Changes to a minibinder against phosphoheptose isomerase

The target is phosphoheptose isomerase from the Parcubacteria group.

Target sequence: MSLRESIQEAARLQEEVLANDAFLAACERGKELIAKALLGGNKVLVAGNGGSAADAQHFAAEFVATFKKEKRGGYPVLALTTDTSFLTAWTNDFGYEDVFARQVQTWGKDGDVFMGISTGGNSENVLRAMKEAKKHGLLTVGLLGGDGGKIKETCDITVIVPSKITARIQEVHMLVLHAWCEEITPQLS

Starting binder sequence: MTFEEKMERQLRESEAILDEIGFTPEEKARYLQRLYNRIEAAGNDEIFDRLDDQNRRFRAWRAR

Here is the predicted structure of the unmutated complex.
């Protein structure tokens, strides 16, 4: 696929989601759930694999640092994808399937949000983290694609990008994550 | 108010917020059941003060 074709496909998908009231309403619900948790003194834990791991830490940085160099404190959004000592030790000793679930068990508290990012909706380690979150009273948000896969059944709120193309799904995911940051952080205090 | 009366008020106020956000009936039912369980597990009135403060901050945030 050429660069031109990739840009055309991205533009078409973005026009499609803009015209999709159900998609936009799901994004609104996810945004407001996250804002409500933060305003109540709770935190957001975020995880995903590969490009979605990068998306998780990108999102967290927008809250802990600043988005537009505004003067404010940080807001407690934590990516579970960045502690390489934990990731390597856990995976070496126990495998990768519970790598995010163990961190949810360790850090998650009642009323916190766990957000899982999975373009196919079937990542086992995200699914297990969703189940662990529910056991501990966390609210669950899925940032998904395709048909939402197995993970959608474990989410309190799902945002499902209507595409099967991983790169296109991740582009829309980052659009949503940036928009959430822009709308949530200016008014949190 | 009794604990049960505070519980019912909190669930009603939270339901109104979820309706304003646009939660589906299924999403709302799940959220309210988990909120009920959370309040029951706390077992004391301090949870209501925290939830009232959270709801107040959220409504103010939403209005901006």
């Amino acid at each position: 696929m050429s660069l031109r074709e990739s840009i055309q496909e991205a533009a078409r998908l973005q026009e499609e989601v803009l015209a999709n009231d159900a998609f936009l309403a799901a994004c609104e619900r996810g945004k407001e759930l996250i804002a409500k948790a933060l305003l109540g003194g709770n935190k957001v834990l975020v995880a995903g694999n590969g490009g979605s791991a990068a998306d998780a830490q990108h999102f967290a940085a927008e809250f802990v640092a600043t988005f537009k160099k505004e003067k404010r404190g940080g807001y407690p959004v934590l990516a579970l994808t960045t502690d390489t000592s934990f990731l390597t030790a856990w995976t070496n000793d126990f495998g990768y399937e519970d790598v995010f679930a163990r961190q949810v068990q360790t850090w998650g508290k009642d009323g916190d949000v766990f957000m899982g990012i999975s373009t196919g909706g079937n990542s086992e380690n995200v699914l297990r983290a969703m189940k662990e979150a529910k056991k501990h009273g966390l609210l669950t948000v899925g940032l998904l694609g395709g048909d939402g896969g197995k993970i959608k059944e474990t989410c309190d709120i799902t945002v499902i990008v209507p595409s099967k193309i991983t790169a296109r799904i991740q582009e829309v995911h980052m659009l949503v994550l940036h928009a959430w940051c822009e709308e949530i952080t200016p008014q949190l205090s | 108010m009794t604990f049960e009366e505070k519980m019912e008020r909190q669930l009603r106020e939270s339901e109104a917020i979820l309706d304003e956000i646009g939660f589906t009936p299924e999403e709302k039912a799940r959220y309210l059941q988990r909120l009920y369980n959370r309040i029951e597990a706390a077992g004391n009135d301090e949870i209501f003060d925290r939830l009232d403060d959270q709801n107040r901050r959220f409504r103010a945030w939403r209005a901006r």

All structures and changes in binding described here are a computational model's predictions, not experimental observations.

The first mutant is F23W+R38A+R57N. In the binder, loop residue F23 rests against target R29 and I157, R38 in helix 2 forms a salt bridge with target D110, and R57 in helix 3 lies against target L39. The mutant is a poorer predicted binder than the starting sequence, which remains the working design. It cannot be placed reliably on the target, so its contacts are unknown. Alanine cannot keep the salt bridge and tryptophan may be too bulky, but no single change can be blamed.

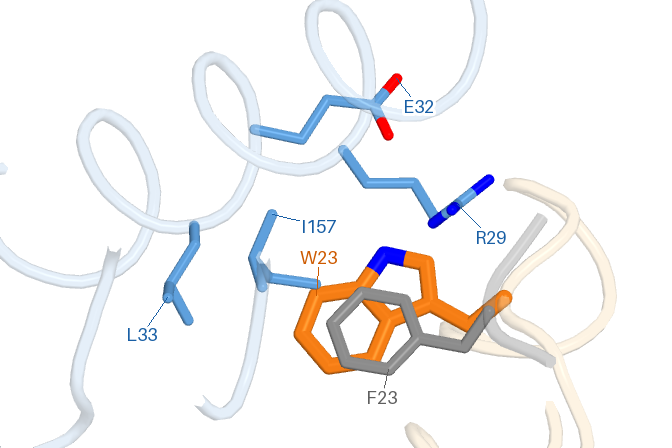
F23W near target R29, E32, L33 and I157, with the old side chain in gray, the new one in orange and target residues in blue. Throughout, dashed lines are the polar contacts of just the one model drawn; the discussion ignores those that don't recur across predictions.

E27Y+R62H alters two charged binder residues. E27, in helix 2, pairs with target R29 and touches I157, while R62, in helix 3, pairs with target E32. Predicted affinity decreases sharply, and both changes are dropped. No dependable bound arrangement emerges. Giving up two salt bridges at once is a plausible cause, though their separate worth cannot be read from this mutant.

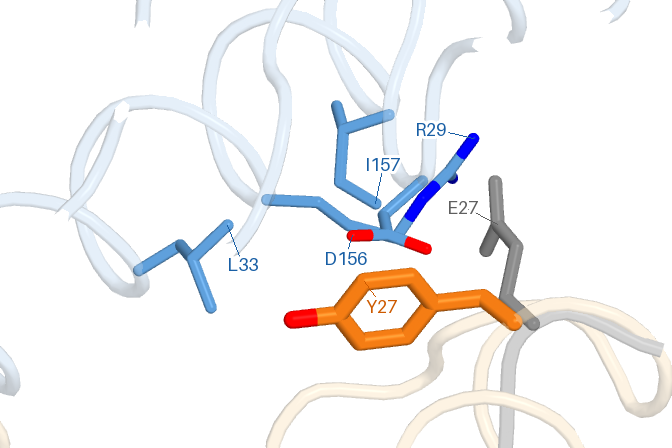
E27Y, laid onto the earlier design's pose, with target R29, L33, D156 and I157.

In E40M+W61F, the binder's E40, in helix 2, has no lasting contact with the target. W61, in helix 3, spreads across target K31, E32, A35, L39, I184 and Q187 and hydrogen bonds to the backbone of I184. This mutant is predicted to bind worse and is set aside. M40 also stays clear of the target, and F61 reaches only A35, L39 and I184. The smaller ring, which lacks the indole NH, is the likelier cause, although an indirect effect of M40 cannot be excluded.

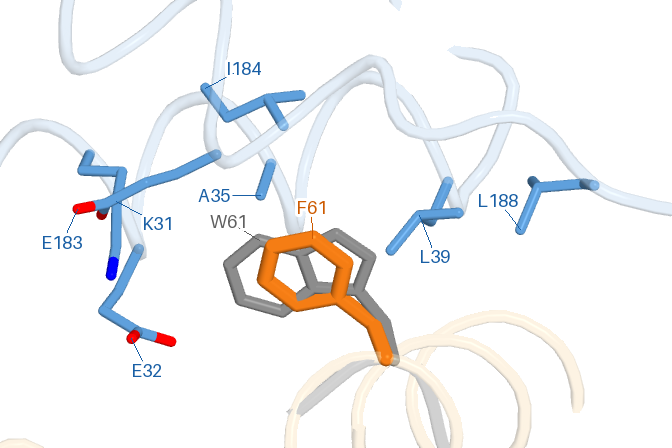
W61F among target K31, E32, A35, L39, E183, I184 and L188.

Next comes I21M+F58Y. The binder's I21, in helix 1, leans on target R29 and E32, and F58, in helix 3, covers target E32, K36 and L39. Predicted affinity is essentially unchanged, so the working design stays. M21 touches target E32 and K36, while Y58 gains a hydrogen bond to E32 but leaves L39. Elsewhere, binder I17 meets target K36, binder E27 loses target I157, and binder R30 loses its bonds to target D156. The gains and losses appear to cancel.

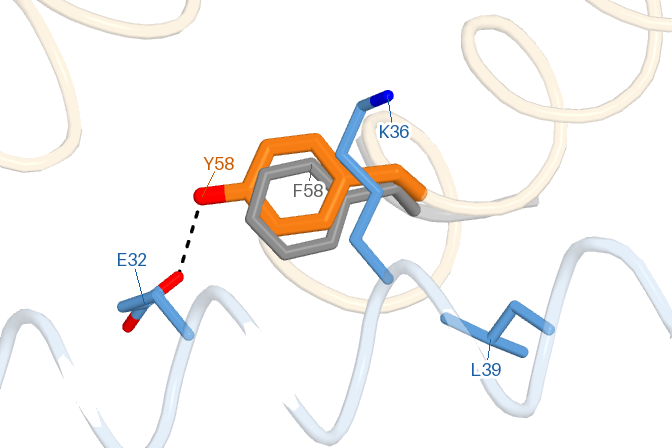
F58Y beside target E32, K36 and L39.

Q54D+F58R changes two residues on binder helix 3. Q54 hydrogen bonds to both the side chain and backbone of target K36 and sits against G40, and F58 covers the neighbouring E32, K36 and L39. The pair is predicted to diminish binding greatly and is rejected, with no trustworthy complex to inspect. Aspartate cannot donate a hydrogen bond to a backbone carbonyl, and arginine puts a positive charge where a ring lay against lysine and leucine. Either could be responsible.

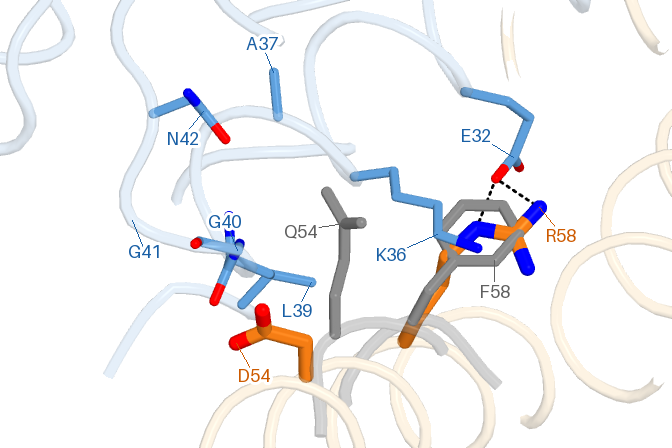
Q54D and F58R with target E32, K36, A37, L39, G40, G41 and N42.

R34P+R38V+R64E replaces three binder arginines. R34, in helix 2, pairs with target D156, hydrogen bonds to the backbone of L138 and touches L139, but also sits near the like charge of K134. R38 pairs with target D110, and the terminal R64 touches target Q187 and bonds to its backbone. The modelled interface deteriorates severely, and none of the changes is kept. The binder's position becomes uncertain. Proline probably disrupts helix 2, on top of the loss of two salt bridges.

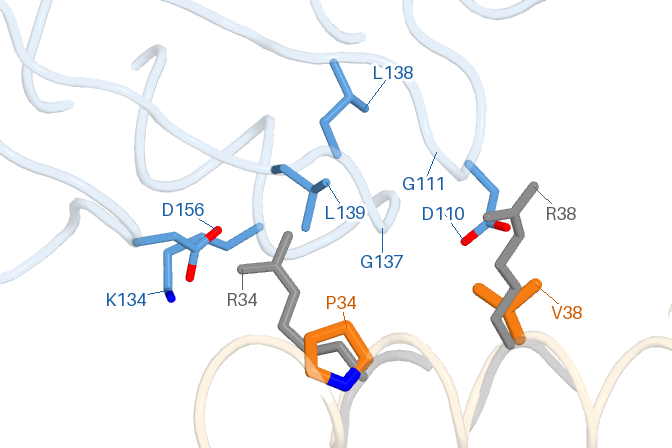
R34P and R38V, laid onto the earlier design's pose, with target D110, G111, K134, G137, L138, L139 and D156.

R34F alone changes the binder arginine that bonds to target D156 and L138 and lies close to K134. The mutant is predicted to bind about as well as the working design and does not replace it. F34 settles against target G137 and L139. Nonpolar contact and relief from the nearby positive charge seem to make up for the lost salt bridge and hydrogen bond.

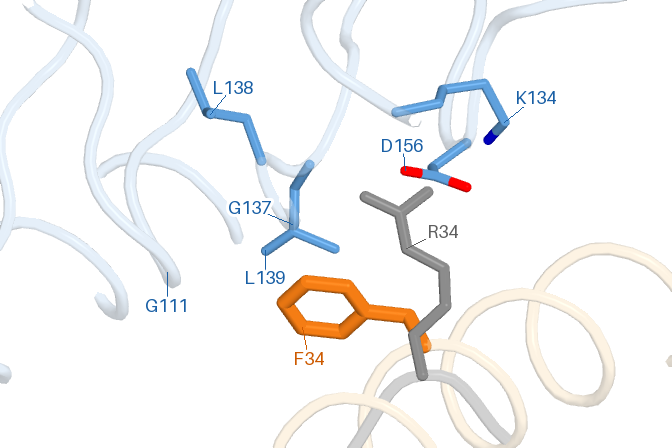
R34F with target G111, K134, G137, L138, L139 and D156.

I21R puts a charge in place of the binder isoleucine that touches target R29 and E32. Predicted affinity decreases, and the starting sequence stays in place. R21 does form a salt bridge with target E32, but it no longer touches R29. Binder R38 also loses its salt bridge to target D110, and binder Q54 and W61 lose hydrogen bonds to target K36 and I184 respectively. The new ion pair apparently does not repay these losses.

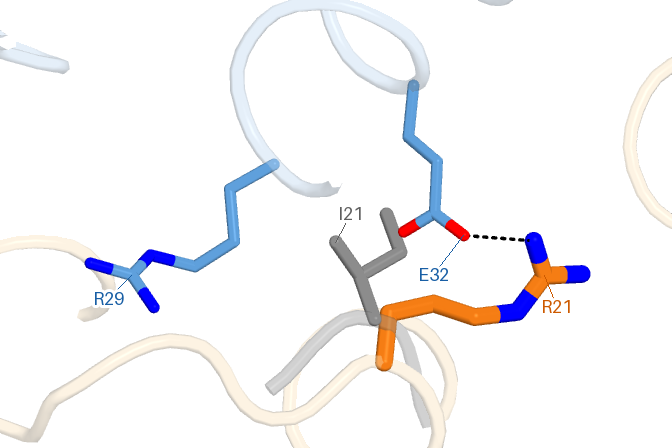
I21R beside target R29 and E32.

I21R+R34F+R64H combines those last two changes with one at the binder's C terminus. Beforehand, I21 touches target R29 and E32, R34 bonds to target D156 and L138, and R64 bonds to the backbone of target Q187. The result is a better predicted binder, and it becomes the working design. R21 pairs with target E32, F34 lies across target G111, G137 and L139, and H64 touches Q187 without the hydrogen bond. Binder R38 gains a hydrogen bond to target N42 and binder R30 rests against target D156, while binder Y31 and Q54 each give up a hydrogen bond to target K36, which Y31 now leans on instead. Neither I21R nor R34F helps alone, and R64H is not tested separately, so the credit belongs to the combination.

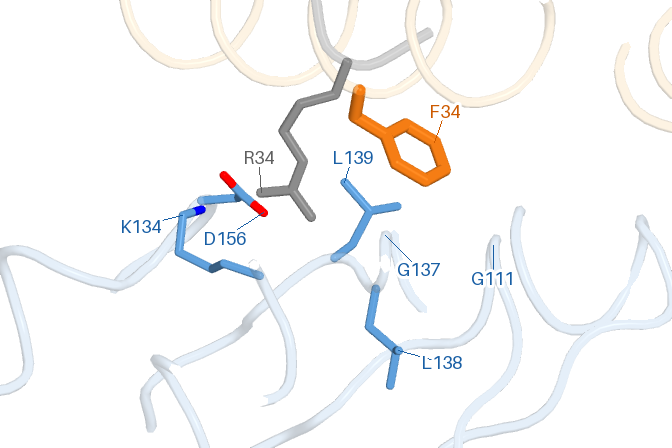
R34F with target G111, K134, G137, L138, L139 and D156 around it.

R50K is a conservative change in binder helix 3, where the arginine makes no persistent contact with the target. The mutant is predicted to bind worse, so R50 stays. K50 only grazes target G40. Farther away, binder R21 gains a salt bridge with target E28, binder Y31 loses target L33, and binder R62 loses its salt bridge with target E32. The local contacts do not explain the result.

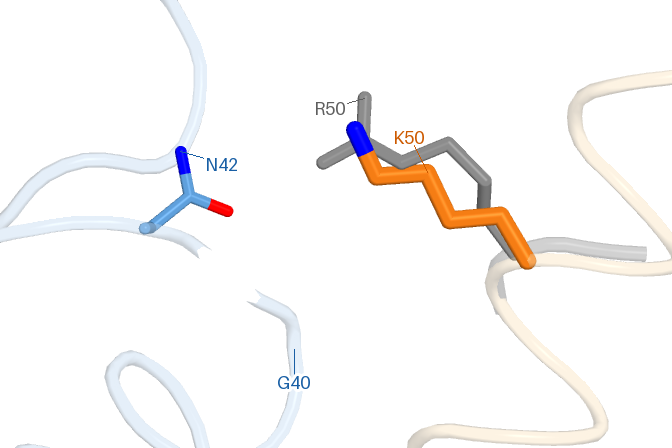
R50K near target G40 and N42.

R62A trims a binder arginine that, in the working design, forms salt bridges with target E28 and E32 while lying close to target K31. Predicted affinity increases, and the change is carried forward. A62 makes no regular contact with the target. Exposed salt bridges are often worth little, and these may not have offset repulsion from K31 and the cost of ordering a long side chain. Binder R21 also already supplies a partner for target E32.

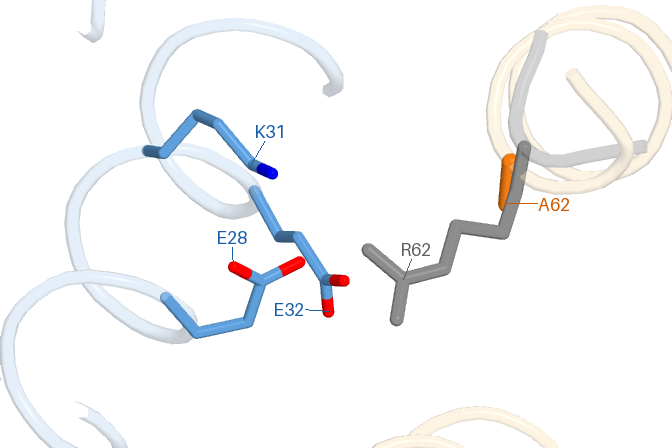
R62A near target E28, K31 and E32.

I17L+N37D changes binder residues in helices 1 and 2, neither of which is in steady contact with the target. The modelled interface improves, and both changes join the working design. L17 just brushes target K36, and D37 remains out of contact. Binder Y31 trades its packing against target K36 for a hydrogen bond to it. A subtle adjustment of the helices is possible, but these contacts neither explain the gain well nor show which change matters.

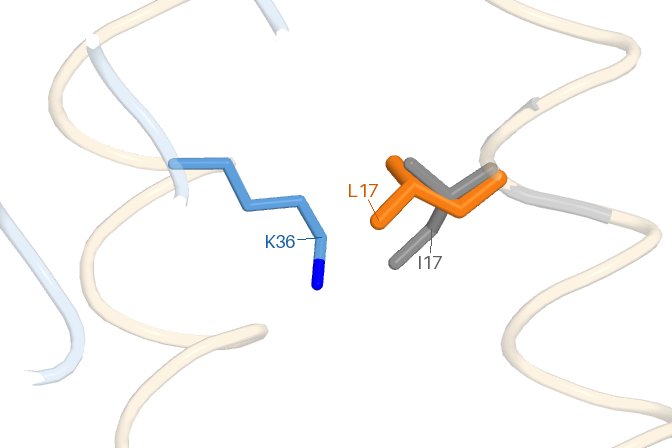
I17L beside target K36.

R21F replaces the binder arginine that lies against target E32 and pairs with it. This mutant is a poorer predicted binder, and R21 is retained. F21 still touches target E32 but cannot form the salt bridge, and binder R38 loses contact with target G111. The ion pair seems useful in this background, even though introducing it alone into the starting sequence is unfavorable.

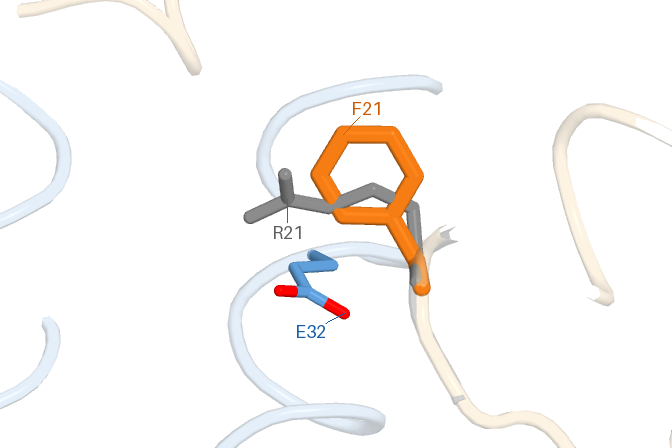
R21F beside target E32.

Y31S shortens a residue in binder helix 2 whose ring rests on target L33 and L139 and which hydrogen bonds to target K36. Predicted affinity decreases steeply, so the tyrosine stays. The mutant finds no well-defined position on the target. Serine is presumably too small to cover the two leucines or reach the lysine, and as a single change this is good evidence that Y31 anchors the modelled interface.

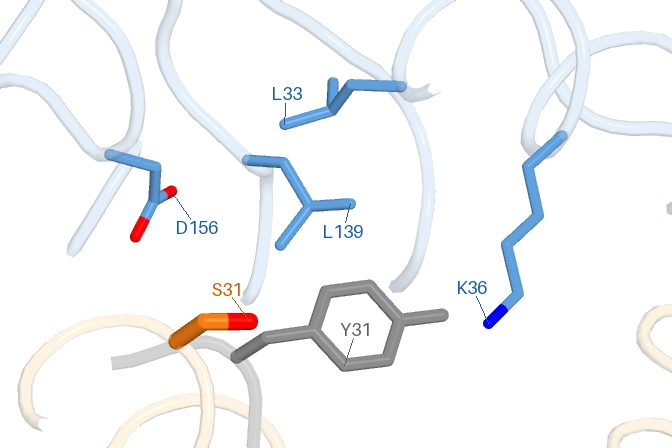
Y31S with target L33, K36, L139 and D156.

F34R restores the binder's original arginine in place of the ring lying on target G111, G137 and L139. The reversal is predicted to diminish binding substantially, and F34 is kept. R34 recovers its bonds to target D156 and L138 and touches L139, but it presses against the like-charged K134 and does not cover the glycines. Repulsion and poorer packing may account for the drop. Since the same two residues are about equivalent in the starting sequence, the preference evidently depends on the rest of the binder, in a way the contacts do not fully explain.

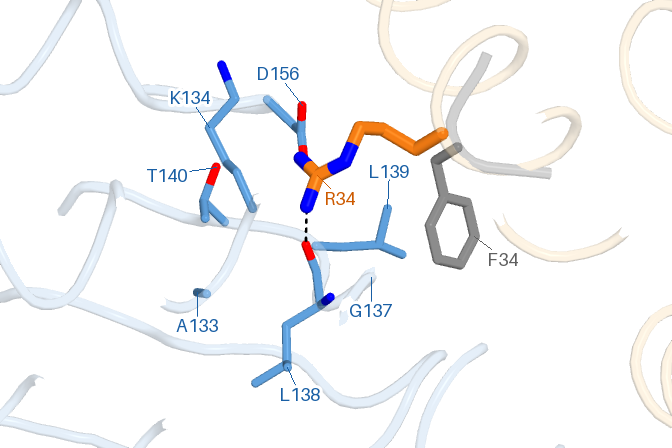
F34R with target A133, K134, G137, L138, L139, T140 and D156.

The best design overall carries I17L+I21R+R34F+N37D+R62A+R64H. It is a far better predicted binder than the starting sequence, and its interface is modelled with confidence.

Final binder sequence: MTFEEKMERQLRESEALLDERGFTPEEKARYLQFLYDRIEAAGNDEIFDRLDDQNRRFRAWAAH

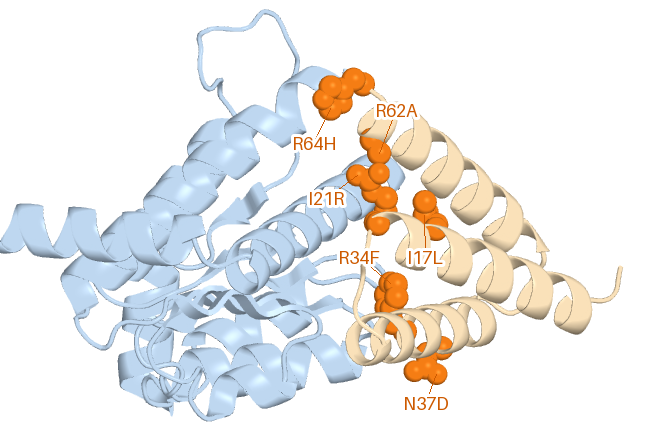
The whole final complex, with the target in pale blue, the binder in pale orange and the side chains that differ from the start as orange spheres.

For this target, the predictions favor aromatic side chains on nonpolar patches, with polar partners around them. The clearest cases are binder Y31, over target L33 and L139 and bonded to K36, and, once the other changes are present, binder F34 over target G111, G137 and L139. With less direct evidence, they favor tryptophan at binder position 61, spanning target A35, L39 and I184, and an aromatic ring at position 58 against target E32 and K36.

Around these rings, the final model pairs binder R21 with target E32, binder E27 with target R29, and binder R38 with target D110, while binder Q54 and N55 hydrogen bond to target K36. Of these, only position 21 is tested alone, and its arginine helps only in the later background. At binder position 62, alanine is preferred to arginine. The predictions argue against shrinking the aromatic anchors, putting proline in helix 2, or introducing charges at binder positions 54 and 58 together. In the developed design they also disfavor arginine at binder positions 34 and 62, next to target K134 and K31, even though it forms salt bridges there.